Student: The target is an SH3 domain-containing protein from an unclassified Devosia.

Target sequence: MVIRNPLLGFLALLAIAPQAQAERLDIPLPLPQGVQNCELQGWAYSNGLVEVVLRQSPDKDSKALGIVPVDDPSKTASHGNMLYPAEVTIVQYDRGWLKVSALRDLENAEAERAVPPTPGWIAANSIRFNIQSGNGYDAPDTASKVLIDMKGEWATEVGEIEQVHACQADWVLVDYRQTLSRDAQGALVPVAEEKQTRQQAWFRNTCGDLFTTCDRQLDP

Starting minibinder sequence: SLREELRPLLRELSKKLPGYFPRIRIEGERSDDENKYILILKGKDNVIEFEFDSLDELREAVKRA

All structures and outcomes here are computed predictions, plausible but unverified by measurement.

Is Leu10Lys/Glu51Leu/Glu57Met something I'd regret ordering, binding-wise?

Tutor: Probably; predicted binding gets worse. Leu10, in the binder's first helix, rests against target Met82 and Phe211. Lysine keeps Phe211 but trades Met82 for Tyr84, and binder Arg23 loses its contacts. A charge may suit this greasy patch poorly, though the other edits, which make no lasting target contact, could also matter.

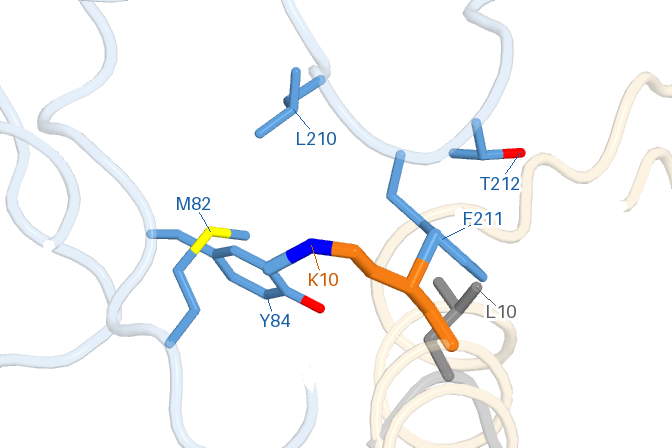
Leu10Lys near target Met82, Tyr84 and Phe211, with the old side chain gray, the new one orange and target residues blue. Only one of the repeated predictions is pictured each time, with dashes for its possible hydrogen bonds; the text goes by what most predictions agree on, which may be fewer bonds.

Student: Is Glu49Asp/Phe50Met/Glu51Pro likely to harm binding?

Tutor: No, it is predicted to be about neutral, so the start remains the running best. In the binder's third strand, the shorter Asp49 loses glutamate's salt bridge to target Arg182 and its contact with Leu188, suggesting that both are dispensable. Positions 50 and 51 have no steady partner on the target before or after.

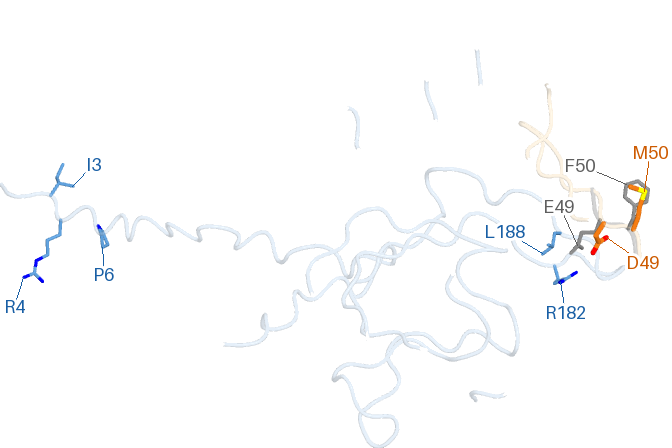
Glu49Asp and Phe50Met, with target residues including Arg182 and Leu188.

Student: Would the Lys42Glu/Glu49Asp/Glu51Tyr mutant outcompete the running best for the target?

Tutor: No, it is predicted to lose badly. It cannot be placed reliably on the target, so its contacts are unknown. Lys42, in the binder's second strand, lies at the edge of target Thr156, Glu157 and Leu180. Since Asp49 is tolerated in the previous mutant, repulsion between Glu42 and target Glu157 is a reasonable suspect, but Tyr51 cannot be excluded.

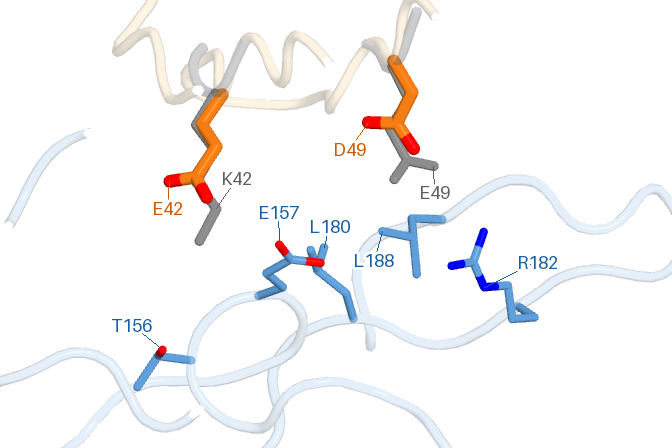
Glu49Asp and Lys42Glu, with target Glu157, Leu180 and Arg182.

Student: Is complex formation favoured or disfavoured by Arg11Lys?

Tutor: Favoured, in the prediction, and this mutant becomes the running best. Arg11, in the first helix, forms a salt bridge with target Glu107; lysine pairs with both Glu107 and Glu110. Binder Arg7 also gains a hydrogen bond to the backbone of target Leu106. The smaller charged group may fit this acidic patch more comfortably.

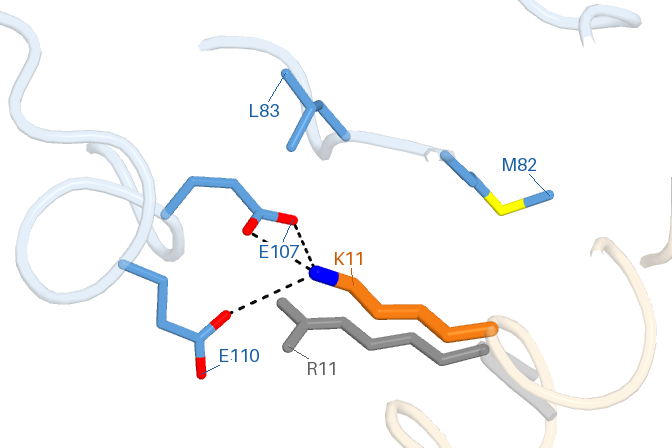
Arg11Lys beside target Met82, Glu107 and Glu110.

Student: Does Arg23Lys/Glu29Tyr do anything to binding at all?

Tutor: Yes, it strengthens predicted binding, and both edits carry forward. In the first strand, Lys23 stays against target Phe211 but exchanges arginine's links to Glu157 and Thr212 for hydrogen bonds to Asn130 and the Thr156 backbone. Loop residue 29 gives up a glancing contact with target Arg216, which binder Asn35 now meets. Either edit could supply the gain.

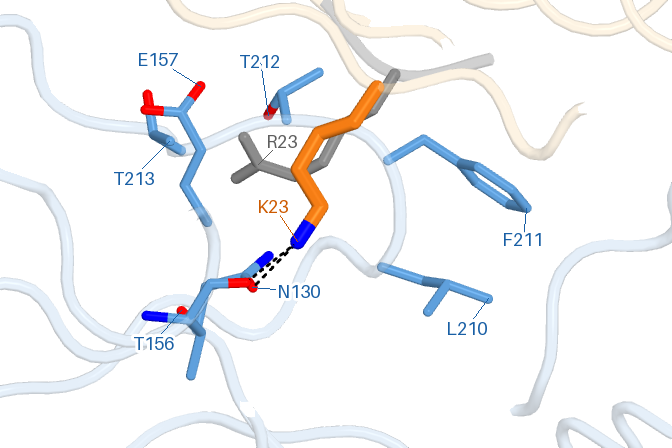
Arg23Lys among target Asn130, Thr156, Glu157 and Phe211.

Student: Would I regret ordering Lys11Glu/Arg25Glu?

Tutor: Probably; modelled binding gets far worse. Glu11 loses the helix's salt bridge to target Glu107. In the first strand, Glu25 still lies against target Trp154 and Thr213, even hydrogen bonding to the tryptophan, but loses the bridge to Glu157. Both edits put negative charge near target acids, which plausibly explains the drop.

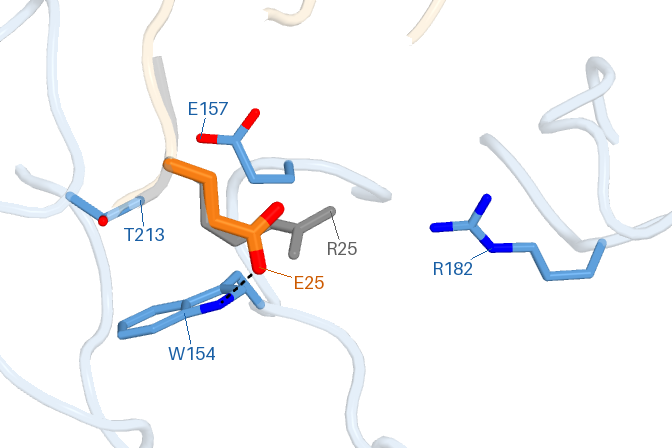
Arg25Glu with target Trp154, Glu157, Arg182 and Thr213.

Student: Is Asn35Glu/Asn46Leu likely to be harmful to binding?

Tutor: Yes, it is predicted to be very harmful. Both positions are in binder loops. Glu35 turns a hydrogen bond with target Arg216 into a salt bridge, while Leu46 loses a faint contact with target Pro190. Binder Lys23 also leaves target Phe211. These modest changes don't readily explain so large a loss.

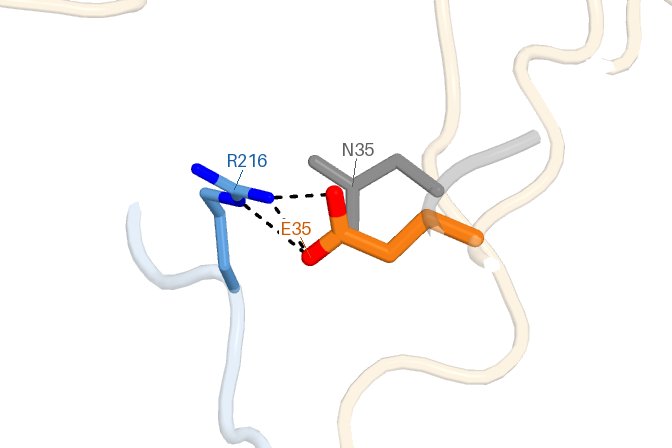
Asn35Glu beside target Arg216.

Student: Would Arg3Ser/Arg7Gln/Ile24Met beat the running best to the target?

Tutor: No, it is expected to lose by a wide margin. In the first helix, Arg3 forms salt bridges with target Glu87 and Asp209, whereas serine only hydrogen bonds to Asp209. Gln7 keeps target Tyr84 but swaps Leu106 for a hydrogen bond to Glu107. Met24 preserves the first strand's backbone pairing with target Phe211. Removing positive charge from this acidic surface is a likely cause.

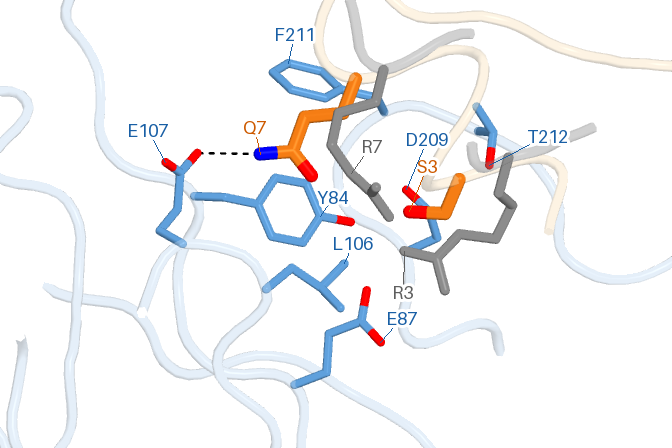
Arg3Ser and Arg7Gln with target Tyr84, Glu87, Glu107 and Asp209.

Student: Does Arg7Gly/Leu10Ile favour or disfavour the complex?

Tutor: It strongly disfavours it, by prediction. Binder Arg7 lies along target Tyr84 and Leu106, while glycine hardly reaches Tyr84. Ile10 retains leucine's contact with target Phe211. The lost packing may be costly, and both new residues are also poorer helix formers than those they replace.

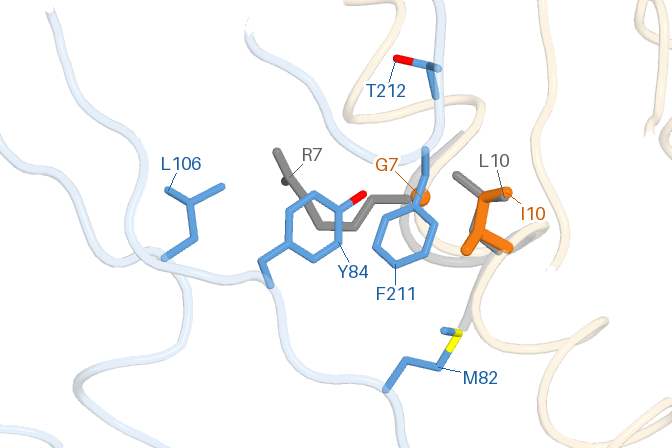
Leu10Ile and Arg7Gly with target Tyr84, Leu106 and Phe211.

Student: Does Arg7Tyr/Ile24Tyr make any difference to binding?

Tutor: Yes, it greatly weakens computed binding. Tyr7 keeps target Tyr84, leaves Leu106, and adds Phe211 and a hydrogen bond to Glu107. Tyr24 keeps its backbone pairing and meets target Thr212. But the binder shifts, and its Ile26 and Asn35 lose interactions with target Arg216. The rings may be too bulky for the original fit.

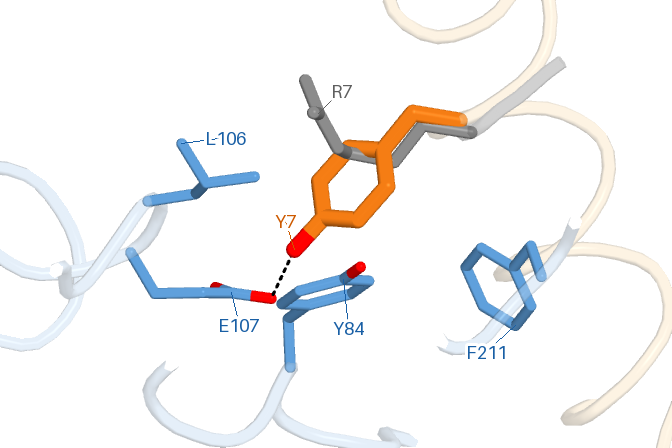
Arg7Tyr among target Tyr84, Leu106, Glu107 and Phe211.

Student: Binding-wise, is Phe21Ile/Tyr29Pro/Lys42Tyr an order I'd regret?

Tutor: No, predicted binding improves, making this the running best. In the first strand, residue 21 moves from target Leu210 and Phe211 to Ala77. Pro29 brushes target Arg216 and Gln217, and Tyr42 keeps lysine's packing and hydrogen bond with target Glu157. Binder Lys23 loses its hydrogen bonds, so the contacts don't account for the gain. Proline might stiffen its loop, but no edit can be credited alone.

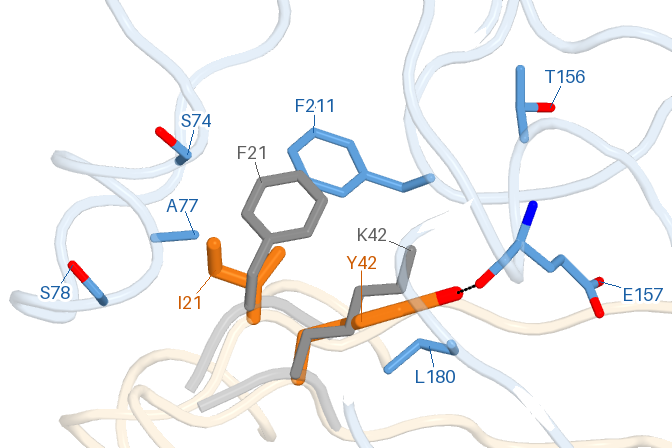
Lys42Tyr and Phe21Ile with target Ala77, Glu157 and Phe211.

Student: Is Lys11Met/Pro18Trp/Ile26Trp likely to hurt binding?

Tutor: Yes, harm is predicted. Met11 finds packing partners but cannot keep the salt bridge to target Glu107. Trp18, in a loop, settles against target Ser78, which proline only grazes. In the first strand, Trp26 loses isoleucine's backbone hydrogen bond to target Thr213 and its contact with Arg216. The binder shifts, and its Gly28 unpairs from the Arg216 backbone, so a disturbed strand edge may contribute.

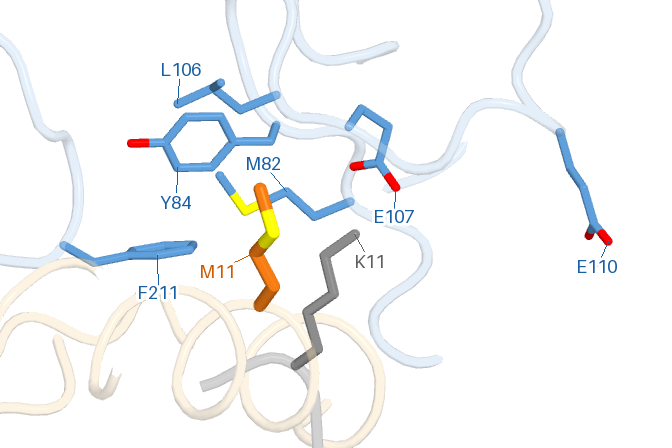
Lys11Met with target Met82, Tyr84, Glu107 and Phe211.

Student: Would the Leu10Asn mutant outcompete the running best?

Tutor: No, the prediction is that it would lose. Asn10 still touches target Phe211 and hydrogen bonds to its backbone, but lets go of Met82. As with lysine here, a polar side chain seems a poor substitute for leucine between hydrophobic partners.

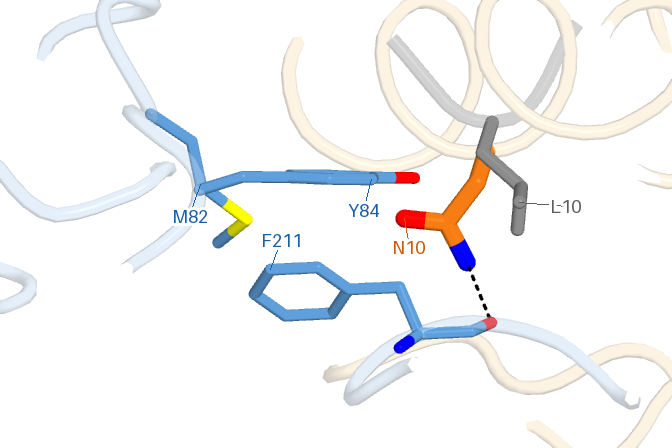
Leu10Asn beside target Met82, Tyr84 and Phe211.

Student: Is formation of the complex favoured or disfavoured by Lys11Arg/Glu27Arg?

Tutor: Disfavoured, as modelled. Arg11 bridges to target Glu107 and Glu110 but loses lysine's current packing against Met82 and Tyr84. Residue 27, in the first strand, only skims target Arg216 either way. Arg27 may share the blame, but the result agrees with the earlier preference for Lys11 and suggests that reaching Glu110 is not the reason for it.

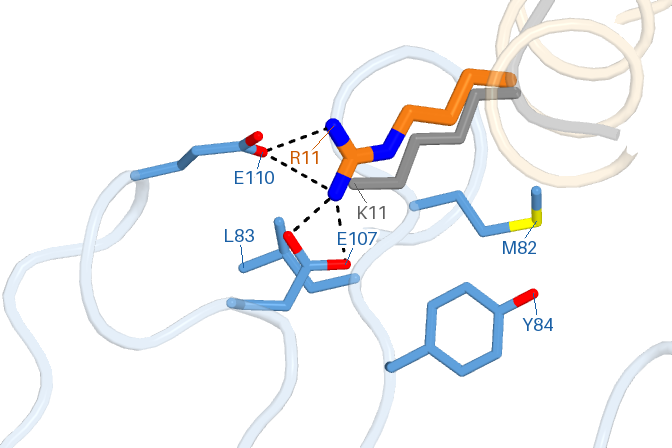
Lys11Arg with target Met82, Tyr84, Glu107 and Glu110.

Student: Does Leu6Val/Glu27Lys affect binding at all?

Tutor: Yes, predicted binding falls sharply. Val6, in the first helix, meets target Thr212 more fully than leucine does. Lys27 reaches target Trp154 and forms a salt bridge with Glu157, but also approaches the positive Arg182. Binder Gly28 loses its backbone hydrogen bonds to target Arg216 and Gln217. That loss and the repulsion may outweigh the new contacts.

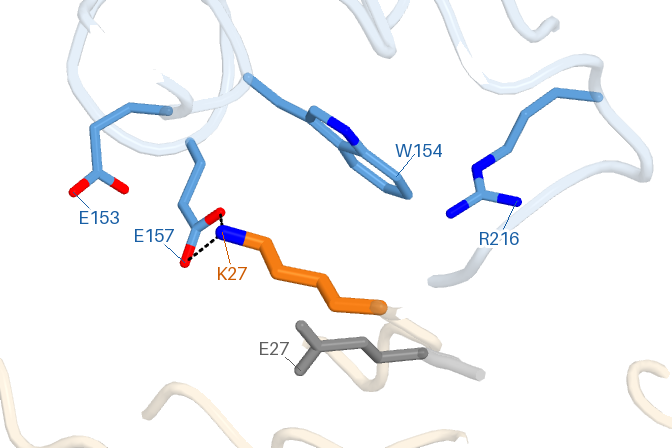
Glu27Lys with target Trp154, Glu157 and Arg216.

Student: Would I be sorry to have ordered Ile21Met/Pro22Ser/Lys23Glu?

Tutor: Probably; binding is expected to be much worse. Along the first strand, Met21 trades target Ala77 for Phe211, and Ser22, like proline, scarcely reaches Phe211. Glu23 keeps its Phe211 contact but brings negative charge up to target Glu157, while binder Tyr42 loses its packing there. Repulsion is plausible, although losing the proline could matter too.

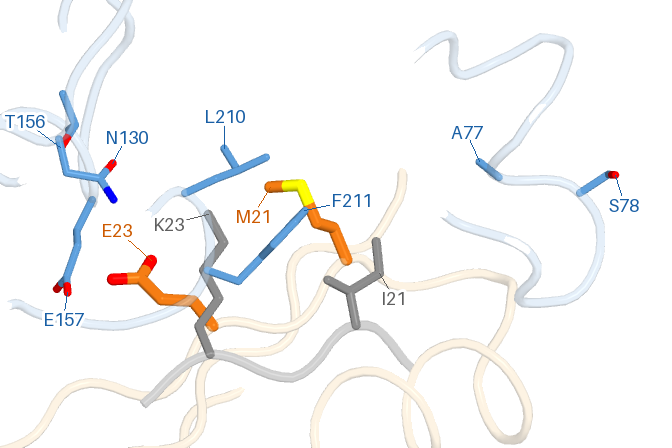
Lys23Glu and Ile21Met with target Ala77, Glu157 and Phe211.

Student: Is Leu6Gln likely to be bad for binding?

Tutor: Yes, it is predicted to be harmful. Glutamine hydrogen bonds to target Thr212, which leucine only brushes, while binder Asn35 loses its hydrogen bond to target Arg216. That exchange explains little; perhaps leucine helps hold the binder's helix in place.

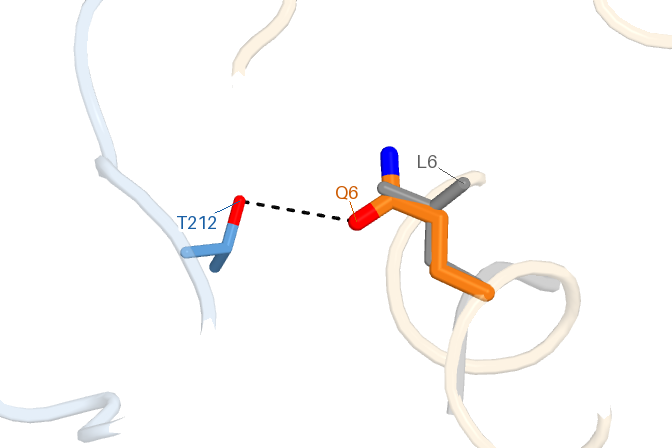
Leu6Gln beside target Thr212.

Student: Would Lys23Trp win out over the running best for the target?

Tutor: No, it is expected to lose. Lys23 rests only on target Phe211, whereas tryptophan also reaches target Arg4, Asn130, Leu210, Thr212 and Thr213 and hydrogen bonds to Glu157. However, binder Ile21 loses target Ala77, and binder Gly28 loses target Gln217. The extra surface apparently fails to repay those losses or the missing positive charge.

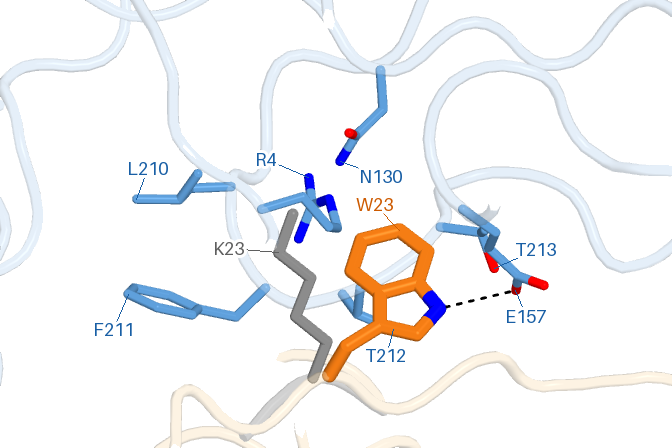
Lys23Trp among target Asn130, Glu157, Leu210 and Phe211.

Student: Which design comes out best overall?

Tutor: The one carrying Arg11Lys/Phe21Ile/Arg23Lys/Glu29Pro/Lys42Tyr. It is predicted to bind far better than the start, with a confidently modelled interface.

Final sequence: SLREELRPLLKELSKKLPGYIPKIRIEGPRSDDENKYILILYGKDNVIEFEFDSLDELREAVKRA

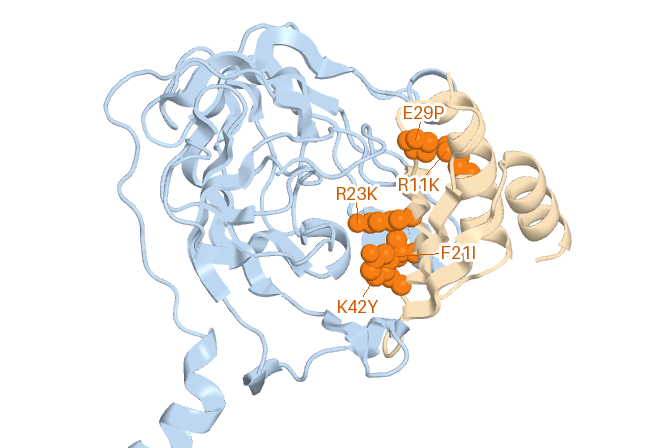
The final complex, with the target pale blue, the binder pale orange and the side chains that differ from the start as orange spheres.

Student: So what does this target want from a binder?

Tutor: The predictions favour a helix that combines positive charge with hydrophobic packing: Arg3 against target Glu87 and Asp209, Arg7 along target Tyr84, Leu10 on target Met82 and Phe211, and lysine in preference to arginine at position 11, by target Glu107.

They also favour backbone hydrogen bonds from binder Ile24, Ile26 and Gly28 to the target loop running from Phe211 to Gln217. Alongside, binder Lys23 covers target Phe211, binder Arg25 and Tyr42 engage target Glu157, and binder Asp32 and Asn35 hold target Arg216. The salt bridge from binder Glu49 looks optional.

They disfavour polar replacements for binder Leu6 and Leu10, and tryptophan at 23. With less certainty, because the edits come in combinations, they argue against acids at 11, 23, 25 and 42, positive charge at 27, and large aromatics at 24 and 26. Added contacts often accompany weaker predicted binding here, so the predictions favour keeping the charge pairing and backbone fit intact.